# Substitutions in a nanobody against glutathione peroxidase

The target, glutathione peroxidase (possibly just one domain of it): MTEPETTPPVETVAAGDVPPDHLAINPRSPHFDAEKLRRGIGIRFKGVVRNNVEEYCISEGWVRVQAGRTTDRKGNPLTLKLTGPVEAWYEDLGENPPVAKI

The starting nanobody: QVQLVESGGGLVQAGGSLRLSCAASGSISSINIMGWYRQAPGKERELVAAITSDGSTYYADSVKGRFTISRDNAKNTVYLQMNSLKPEDTAVYYCNFEEFTDYGGDLTEEDYWGKGTPVTVSS

Predicted starting complex, target first:
Amino acid sequence: MTEPETTPPVETVAAGDVPPDHLAINPRSPHFDAEKLRRGIGIRFKGVVRNNVEEYCISEGWVRVQAGRTTDRKGNPLTLKLTGPVEAWYEDLGENPPVAKI
Amino acid sequence: QVQLVESGGGLVQAGGSLRLSCAASGSISSINIMGWYRQAPGKERELVAAITSDGSTYYADSVKGRFTISRDNAKNTVYLQMNSLKPEDTAVYYCNFEEFTDYGGDLTEEDYWGKGTPVTVSS
């Protein structure tokens, strides 16, 4: 009969104290969460830490960043969607925090 | 490296409509913002409308509900449909193309501007 196919062990990243999958700084967004944002959110996008991220989604793999000088009439920046791998962590956890990622 | 060709301006009666076009050619990045600014005599240039490569839009409050920005990514062309025009819309309209390159942490920006197309709205 057929031999069972061996699969590699599924590696599960243990859920630690990590940011949610989707978060936005705009208070009118359904993904806004003031308490989580207050902790500070570190973002790594395509392997590089970024400071200017206004919204991210880890599972969908994108960030929104401020688009230079372009703003709406209320001074809110227009954003650009960049696609790629996203990792996030809370900045209030000090060195080597747990990282949310795929 | 990017060239912009504007068209569609002119003279129109109040309440009328115009459609501006701006075609970008040359080496075009996939991350960009196309838009329209306007400058009336004696005034500062102001942003009228913009549209990002991913389809997000901005409109100045003075034009919301009357103007519509759209783009054709296959032709790298942006359009401004201007309806219900008023004399205060009289200005030179400039196409703007902001091109971005992601250097792994920052977006580097280059700006390109059209020569401007005059729009006059008579009462």

The site spans several target strands and loops. Hydrophobic Val65, Leu78, Leu80 and Leu82 lie among positively charged Arg50, Arg64, Arg69 and Arg73. Every structure and outcome here is a computer prediction, and nothing has been measured at the bench.

Numbering runs sequentially along each chain, not by an antibody scheme. All substitutions are in the nanobody's binding loops, CDR1 to CDR3, and each mutant is built from and compared with the current lead, the best design so far.

## Threonine 57 to valine

What does valine do in place of CDR2's Thr57, which has no lasting contact with the target? The predicted effect is neutral, and threonine stays. Val57 only grazes target Leu78, probably too lightly to matter, although the binder's Gly105 backbone gains a hydrogen bond to target Arg50.

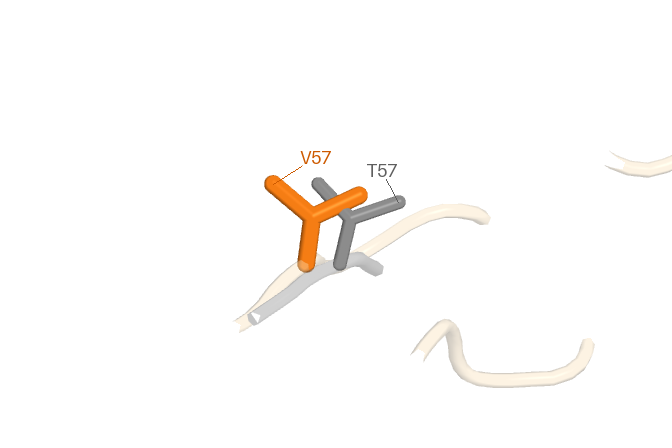
Threonine 57 to valine, old side chain gray and new orange, with no target residue (blue in other close-ups) near enough to draw. The close-ups each come from a single predicted structure, whose polar contacts are dashed; the description keeps to bonds found in a majority of the models.

## Asparagine 32 to arginine

Asn32 in CDR1 just brushes target Leu80, so how does arginine fare there? The modelled interface deteriorates. The mutant cannot be placed reliably on the target, perhaps because a long, charged side chain fits poorly beside a hydrophobic patch.

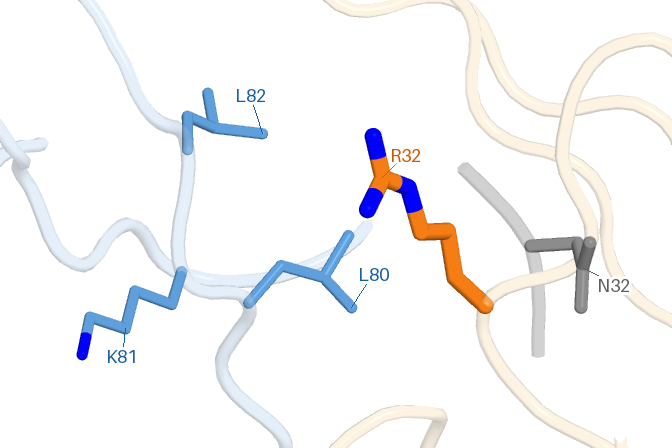
Asparagine 32 to arginine, with target Leu80, Lys81 and Leu82.

## Leucine 107 to phenylalanine

Leu107 in CDR3 rests against target Val65. What if it becomes aromatic? The predicted effect is negative, and no trustworthy binding arrangement emerges. A rigid ring may be too bulky for the space leucine fills.

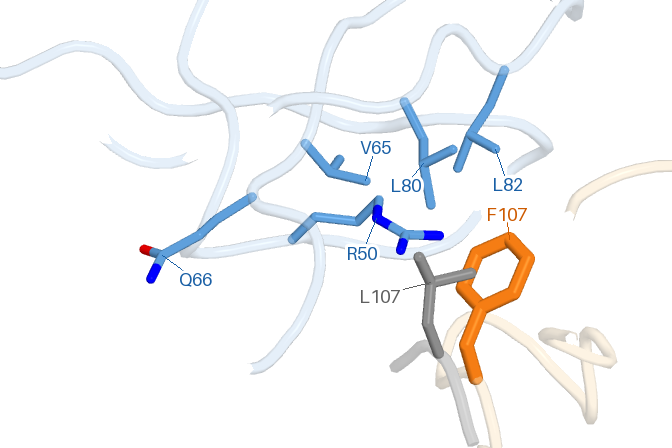
Leucine 107 to phenylalanine, overlaid on the earlier pose, with target Val65, Leu80 and Leu82.

## Aspartate 102 to asparagine

Asp102 in CDR3 forms a salt bridge with target Arg50. What follows when an amide replaces the acid? The modelled interface deteriorates, leaving the nanobody's position uncertain. Asparagine keeps the shape but drops the charge, so the charge is probably what counts.

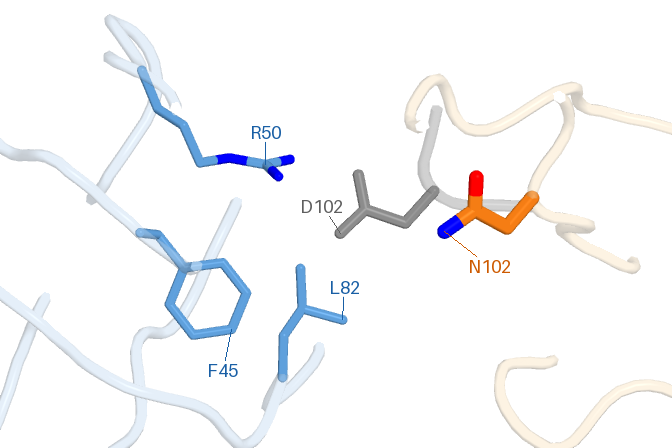
Aspartate 102 to asparagine, overlaid on the earlier pose, with target Phe45, Arg50 and Leu82.

## Asparagine 96 to tyrosine and glutamate 109 to aspartate

Both CDR3 residues engage target Arg69, Asn96 by a hydrogen bond and Glu109 by a salt bridge. What comes of enlarging one and shortening the other? The pair has a negative predicted effect and yields no dependable pose. Crowding by tyrosine or aspartate's shorter reach could be responsible.

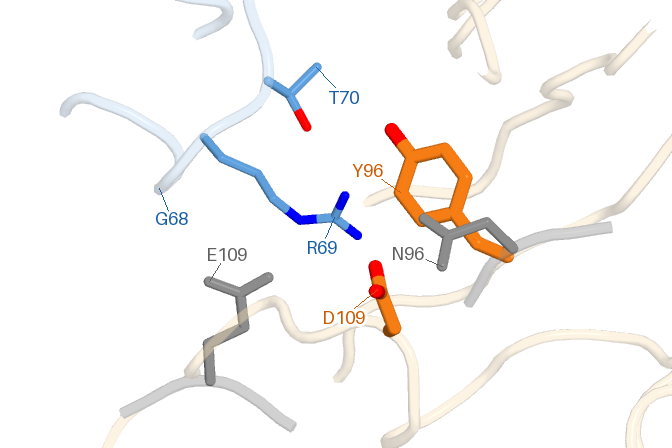
Asparagine 96 to tyrosine and glutamate 109 to aspartate, overlaid on the earlier pose, with target Gly68, Arg69 and Thr70.

## Isoleucine 33 to valine and glutamate 98 to arginine

Ile33 in CDR1 lies against target Leu78 and Leu80, while Glu98 in CDR3 makes a salt bridge with target Arg69. What happens with the first trimmed and the second reversed in charge? The modelled interface improves greatly, and this mutant becomes the current lead.

Val33 still touches Leu80. Arg98 hydrogen-bonds to target Thr70 and the backbone of Ala67, despite sitting near the like charge of Arg69. Those bonds may outweigh the repulsion, though the gain cannot be assigned to either substitution alone.

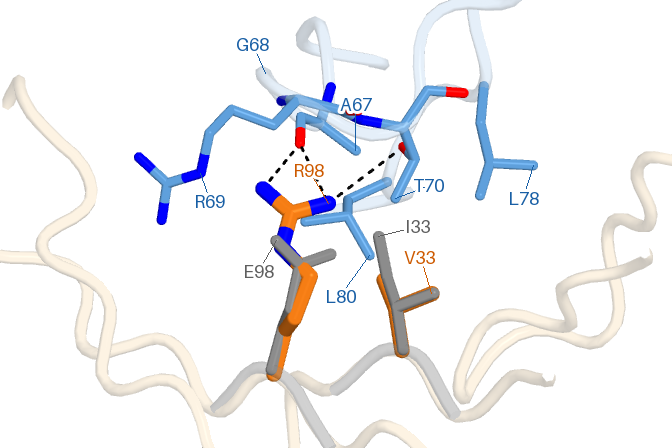
Isoleucine 33 to valine and glutamate 98 to arginine, with target Ala67, Arg69, Thr70, Leu78 and Leu80.

## Aspartate 54 to tyrosine and serine 56 to arginine

In CDR2, Asp54 holds target Arg64 by a salt bridge and Ser56 adds a hydrogen bond. How do tyrosine and arginine compare? The predicted effect is strongly negative, with no credible placement of the nanobody. Removing an acid while adding a positive charge plausibly turns attraction to Arg64 into repulsion.

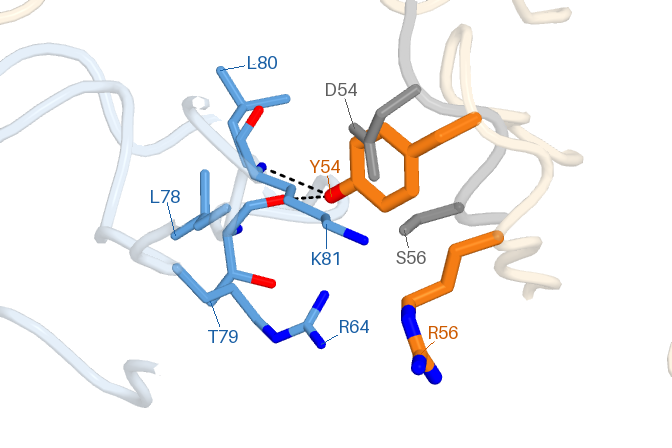
Aspartate 54 to tyrosine and serine 56 to arginine, with target Arg64, Thr79 and Lys81.

## Phenylalanine 100 to tyrosine and glutamate 109 to proline

Phe100 leans on target Leu80, and Glu109 pairs with target Arg69. What do a hydroxyl and a proline do to CDR3? The modelled interface deteriorates sharply.

Tyr100 keeps Leu80 and both touches target Ala67 and hydrogen-bonds to its backbone, but Pro109 makes no stable contact. The binder's Arg98 loses its own bond to Ala67, and Val33 leaves Leu80. Tyrosine may compete with Arg98, or proline may distort the loop.

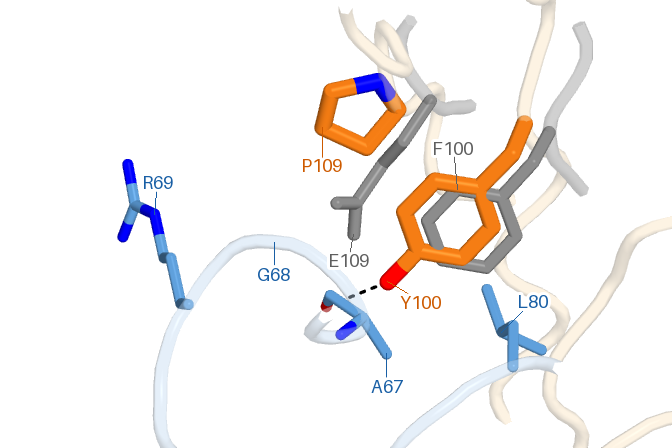
Phenylalanine 100 to tyrosine and glutamate 109 to proline, with target Ala67, Arg69 and Leu80.

## Serine 56 to lysine and arginine 98 to glutamate

Ser56 hydrogen-bonds to target Arg64, and Arg98 to target Ala67 and Thr70. What if lysine arrives as the original glutamate returns? A large negative effect is predicted, and the pose becomes unreliable. Lysine may repel Arg64 while Arg98's bonds are lost, but the two contributions cannot be separated.

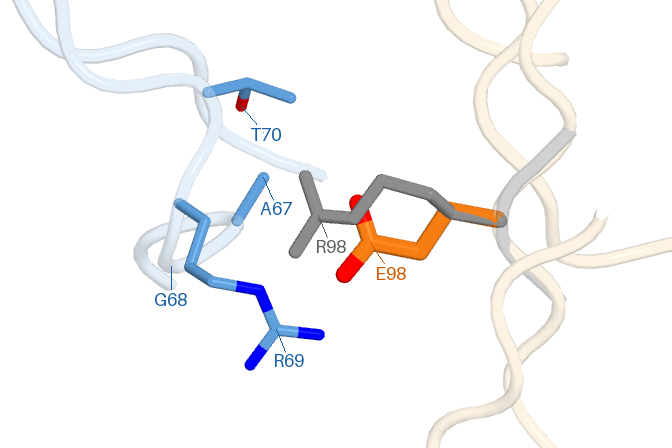
Arginine 98 to glutamate, overlaid on the earlier pose, with target Ala67, Arg69 and Thr70.

## Tyrosine 58 to methionine

Tyr58 in CDR2 sits against target Asp72. How does a flexible chain compare with its ring? The modelled interface improves, and Met58 joins the current lead.

Methionine reaches target Thr70, Thr71, Asp72, Pro77 and Leu78, suggesting that it follows this loop's contours better than a flat ring. The binder's framework residue Asp61 also gains a salt bridge with target Arg73.

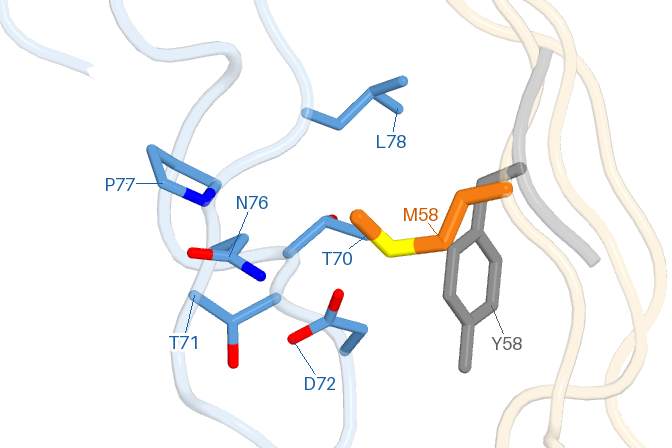
Tyrosine 58 to methionine, with target Thr70, Thr71, Asp72, Pro77 and Leu78.

## Isoleucine 31 to leucine and serine 56 to methionine

Ile31 in CDR1 contacts target Leu80 and Leu82, and Ser56 still bonds to target Arg64. What results from reshaping one and making the other hydrophobic? The predicted effect is positive, and both substitutions enter the current lead.

Leu31 retains only Leu82, while Met56 settles against target Leu78 and Thr79, and neighboring Met58 lets go of target Thr70. The new packing may more than repay the lost hydrogen bond, although leucine could contribute too.

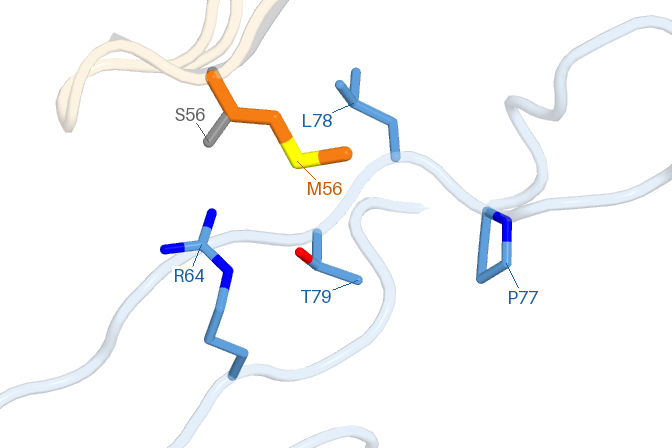
Serine 56 to methionine, with target Arg64, Leu78 and Thr79.

## Arginine 98 to aspartate

Arg98 now hydrogen-bonds just to target Thr70. What does a short acid do in its place? The modelled interface deteriorates. Asp98 finds no consistent partner, which suggests that arginine's reach and hydrogen-bond donors are useful here.

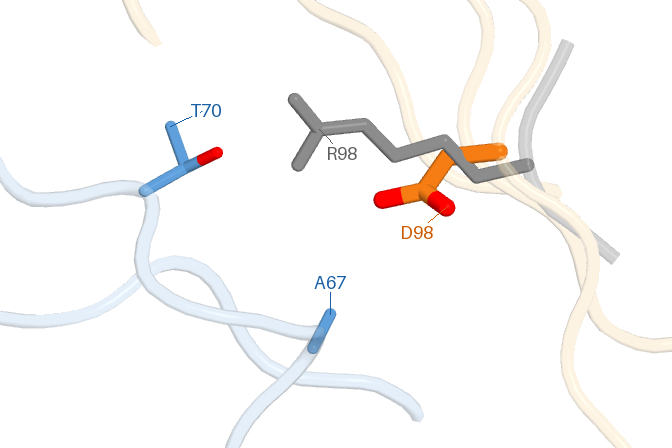
Arginine 98 to aspartate, with target Ala67 and Thr70.

## Glycine 105 to asparagine and leucine 107 to methionine

In CDR3, Gly105 skims target Val48 and Arg50, and Leu107 meets target Val65. Does changing both matter? The modelled interface is essentially unchanged in quality, so neither is kept. Asn105 adds a glancing touch on target Val49, while Met107 keeps Val65 and reaches target Leu82. Flexible methionine seems to fit where phenylalanine does not.

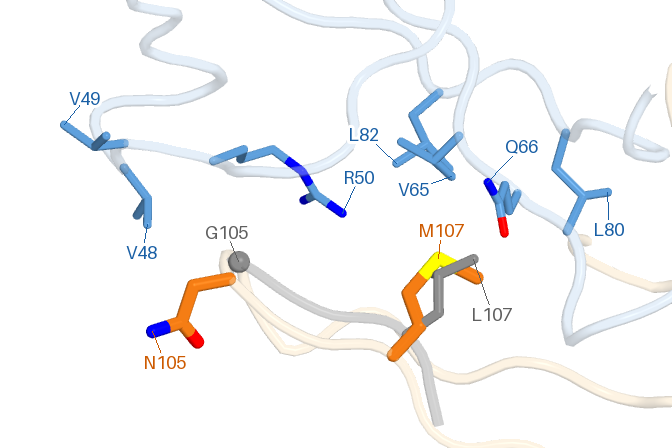
Glycine 105 to asparagine and leucine 107 to methionine, with target Val48, Val49, Arg50, Val65 and Leu82.

## Asparagine 32 to tryptophan and aspartate 54 to glutamate

Asn32 lightly touches target Leu80. Asp54 pairs with target Arg64 and lies against Lys81, hydrogen-bonding to its backbone. What happens when both grow? Together they have a negative predicted effect.

Trp32 still only grazes Leu80, and Glu54 keeps the salt bridge but loses Lys81, although Met58 regains target Thr70. The longer acid may miss the backbone bond, and tryptophan's bulk may also carry a cost.

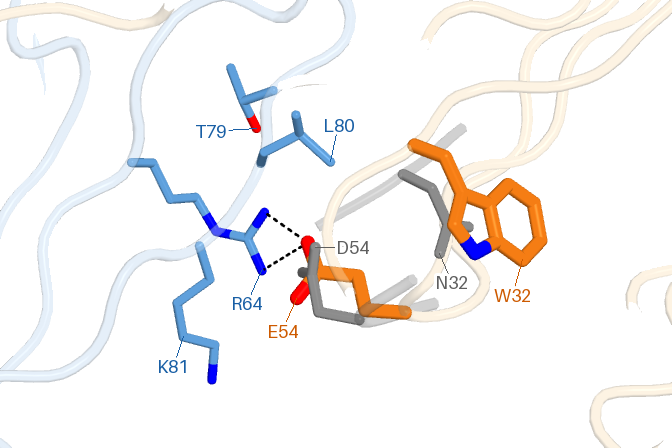
Asparagine 32 to tryptophan and aspartate 54 to glutamate, with target Arg64, Leu80 and Lys81.

## Leucine 31 to glycine and leucine 107 to methionine

Leu31 covers target Leu82, and Leu107 target Val65. How does the design respond to replacing both? The modelled interface deteriorates markedly.

Gly31 loses Leu82 and scarcely reaches target Leu80, while Met107 holds Val65 and Met58 again picks up target Thr70. Since Met107 is tolerated alongside Asn105, losing the side chain at position 31 is the likelier cause.

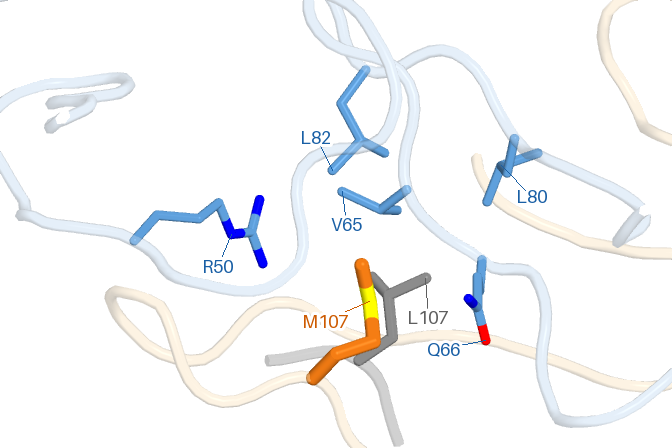
Leucine 107 to methionine, with target Val65, Leu80 and Leu82.

## Glutamate 99 to glutamine

Glu99 in CDR3 has no persistent target contact, so what does removing its charge do? The predicted effect is negligible, and the current lead stands. Gln99 is equally unengaged, which probably explains the indifference.

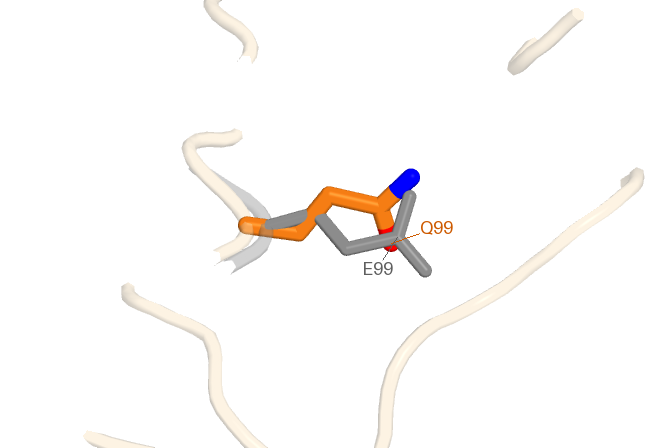
Glutamate 99 to glutamine, with no target residue close enough to draw.

## Aspartate 106 to asparagine

Asp106 in CDR3 makes faint contact with target Arg50. What if this acid becomes an amide? The modelled interface holds level, and aspartate is retained. Asn106 touches Arg50 just as faintly, suggesting that this charge, unlike Asp102's, is dispensable.

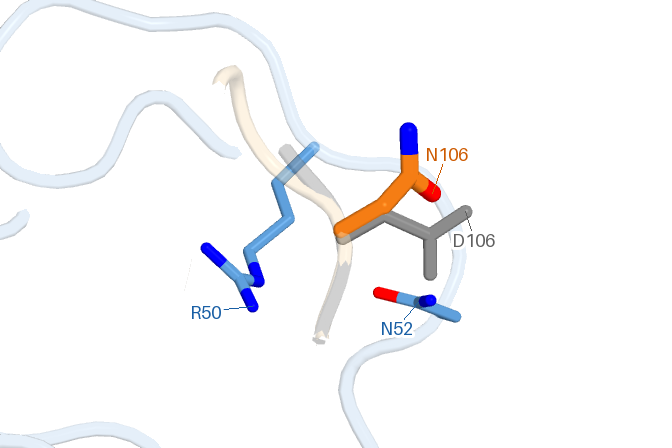
Aspartate 106 to asparagine, with target Arg50 and Asn52.

## The resulting design and what the target favors

The best design overall: QVQLVESGGGLVQAGGSLRLSCAASGSISSLNVMGWYRQAPGKERELVAAITSDGMTMYADSVKGRFTISRDNAKNTVYLQMNSLKPEDTAVYYCNFREFTDYGGDLTEEDYWGKGTPVTVSS

It carries isoleucine 31 to leucine, isoleucine 33 to valine, serine 56 to methionine, tyrosine 58 to methionine and glutamate 98 to arginine. Its interface is confidently modelled and greatly improved over the start.

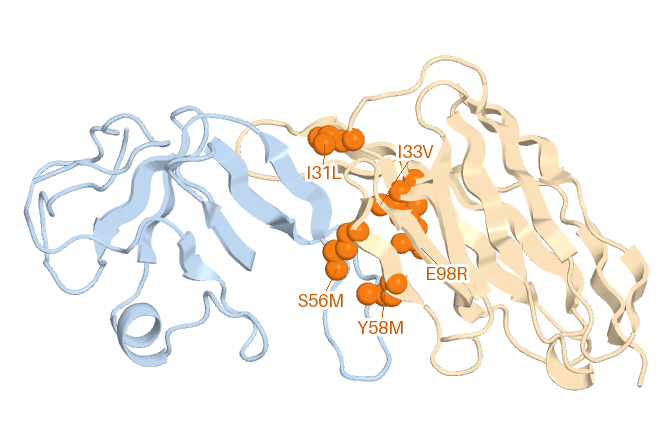
The final complex, target pale blue and nanobody pale orange, with side chains that differ from the start as orange spheres.

The predictions favor hydrophobic cover for the target's nonpolar patch: binder Leu31 on Leu82, Val33 and Met56 on Leu78, Thr52 on Leu78 and Leu80, Phe100 on Ala67, Gly68 and Leu80, and leucine or methionine at 107 on Val65. At 58, methionine suits the target loop around Thr71 and Asp72 better than tyrosine.

They also favor acids placed directly against target arginines: Asp54 at Arg64, where it also bonds to the Lys81 backbone, Asp102 at Arg50, and Asp61 at Arg73. Negative charge is not useful everywhere, however. It appears optional at 99 and 106, and position 98 does best with arginine reaching target Thr70.

The substitutions to avoid, on these predictions, are arginine at 32, aspartate at 98, asparagine at 102 and phenylalanine at 107. Glycine at 31, tryptophan at 32, a positive charge at 56, tyrosine at 96 or 100, and replacements for Asp54 or Glu109 also look unfavorable, though that evidence comes only from paired substitutions.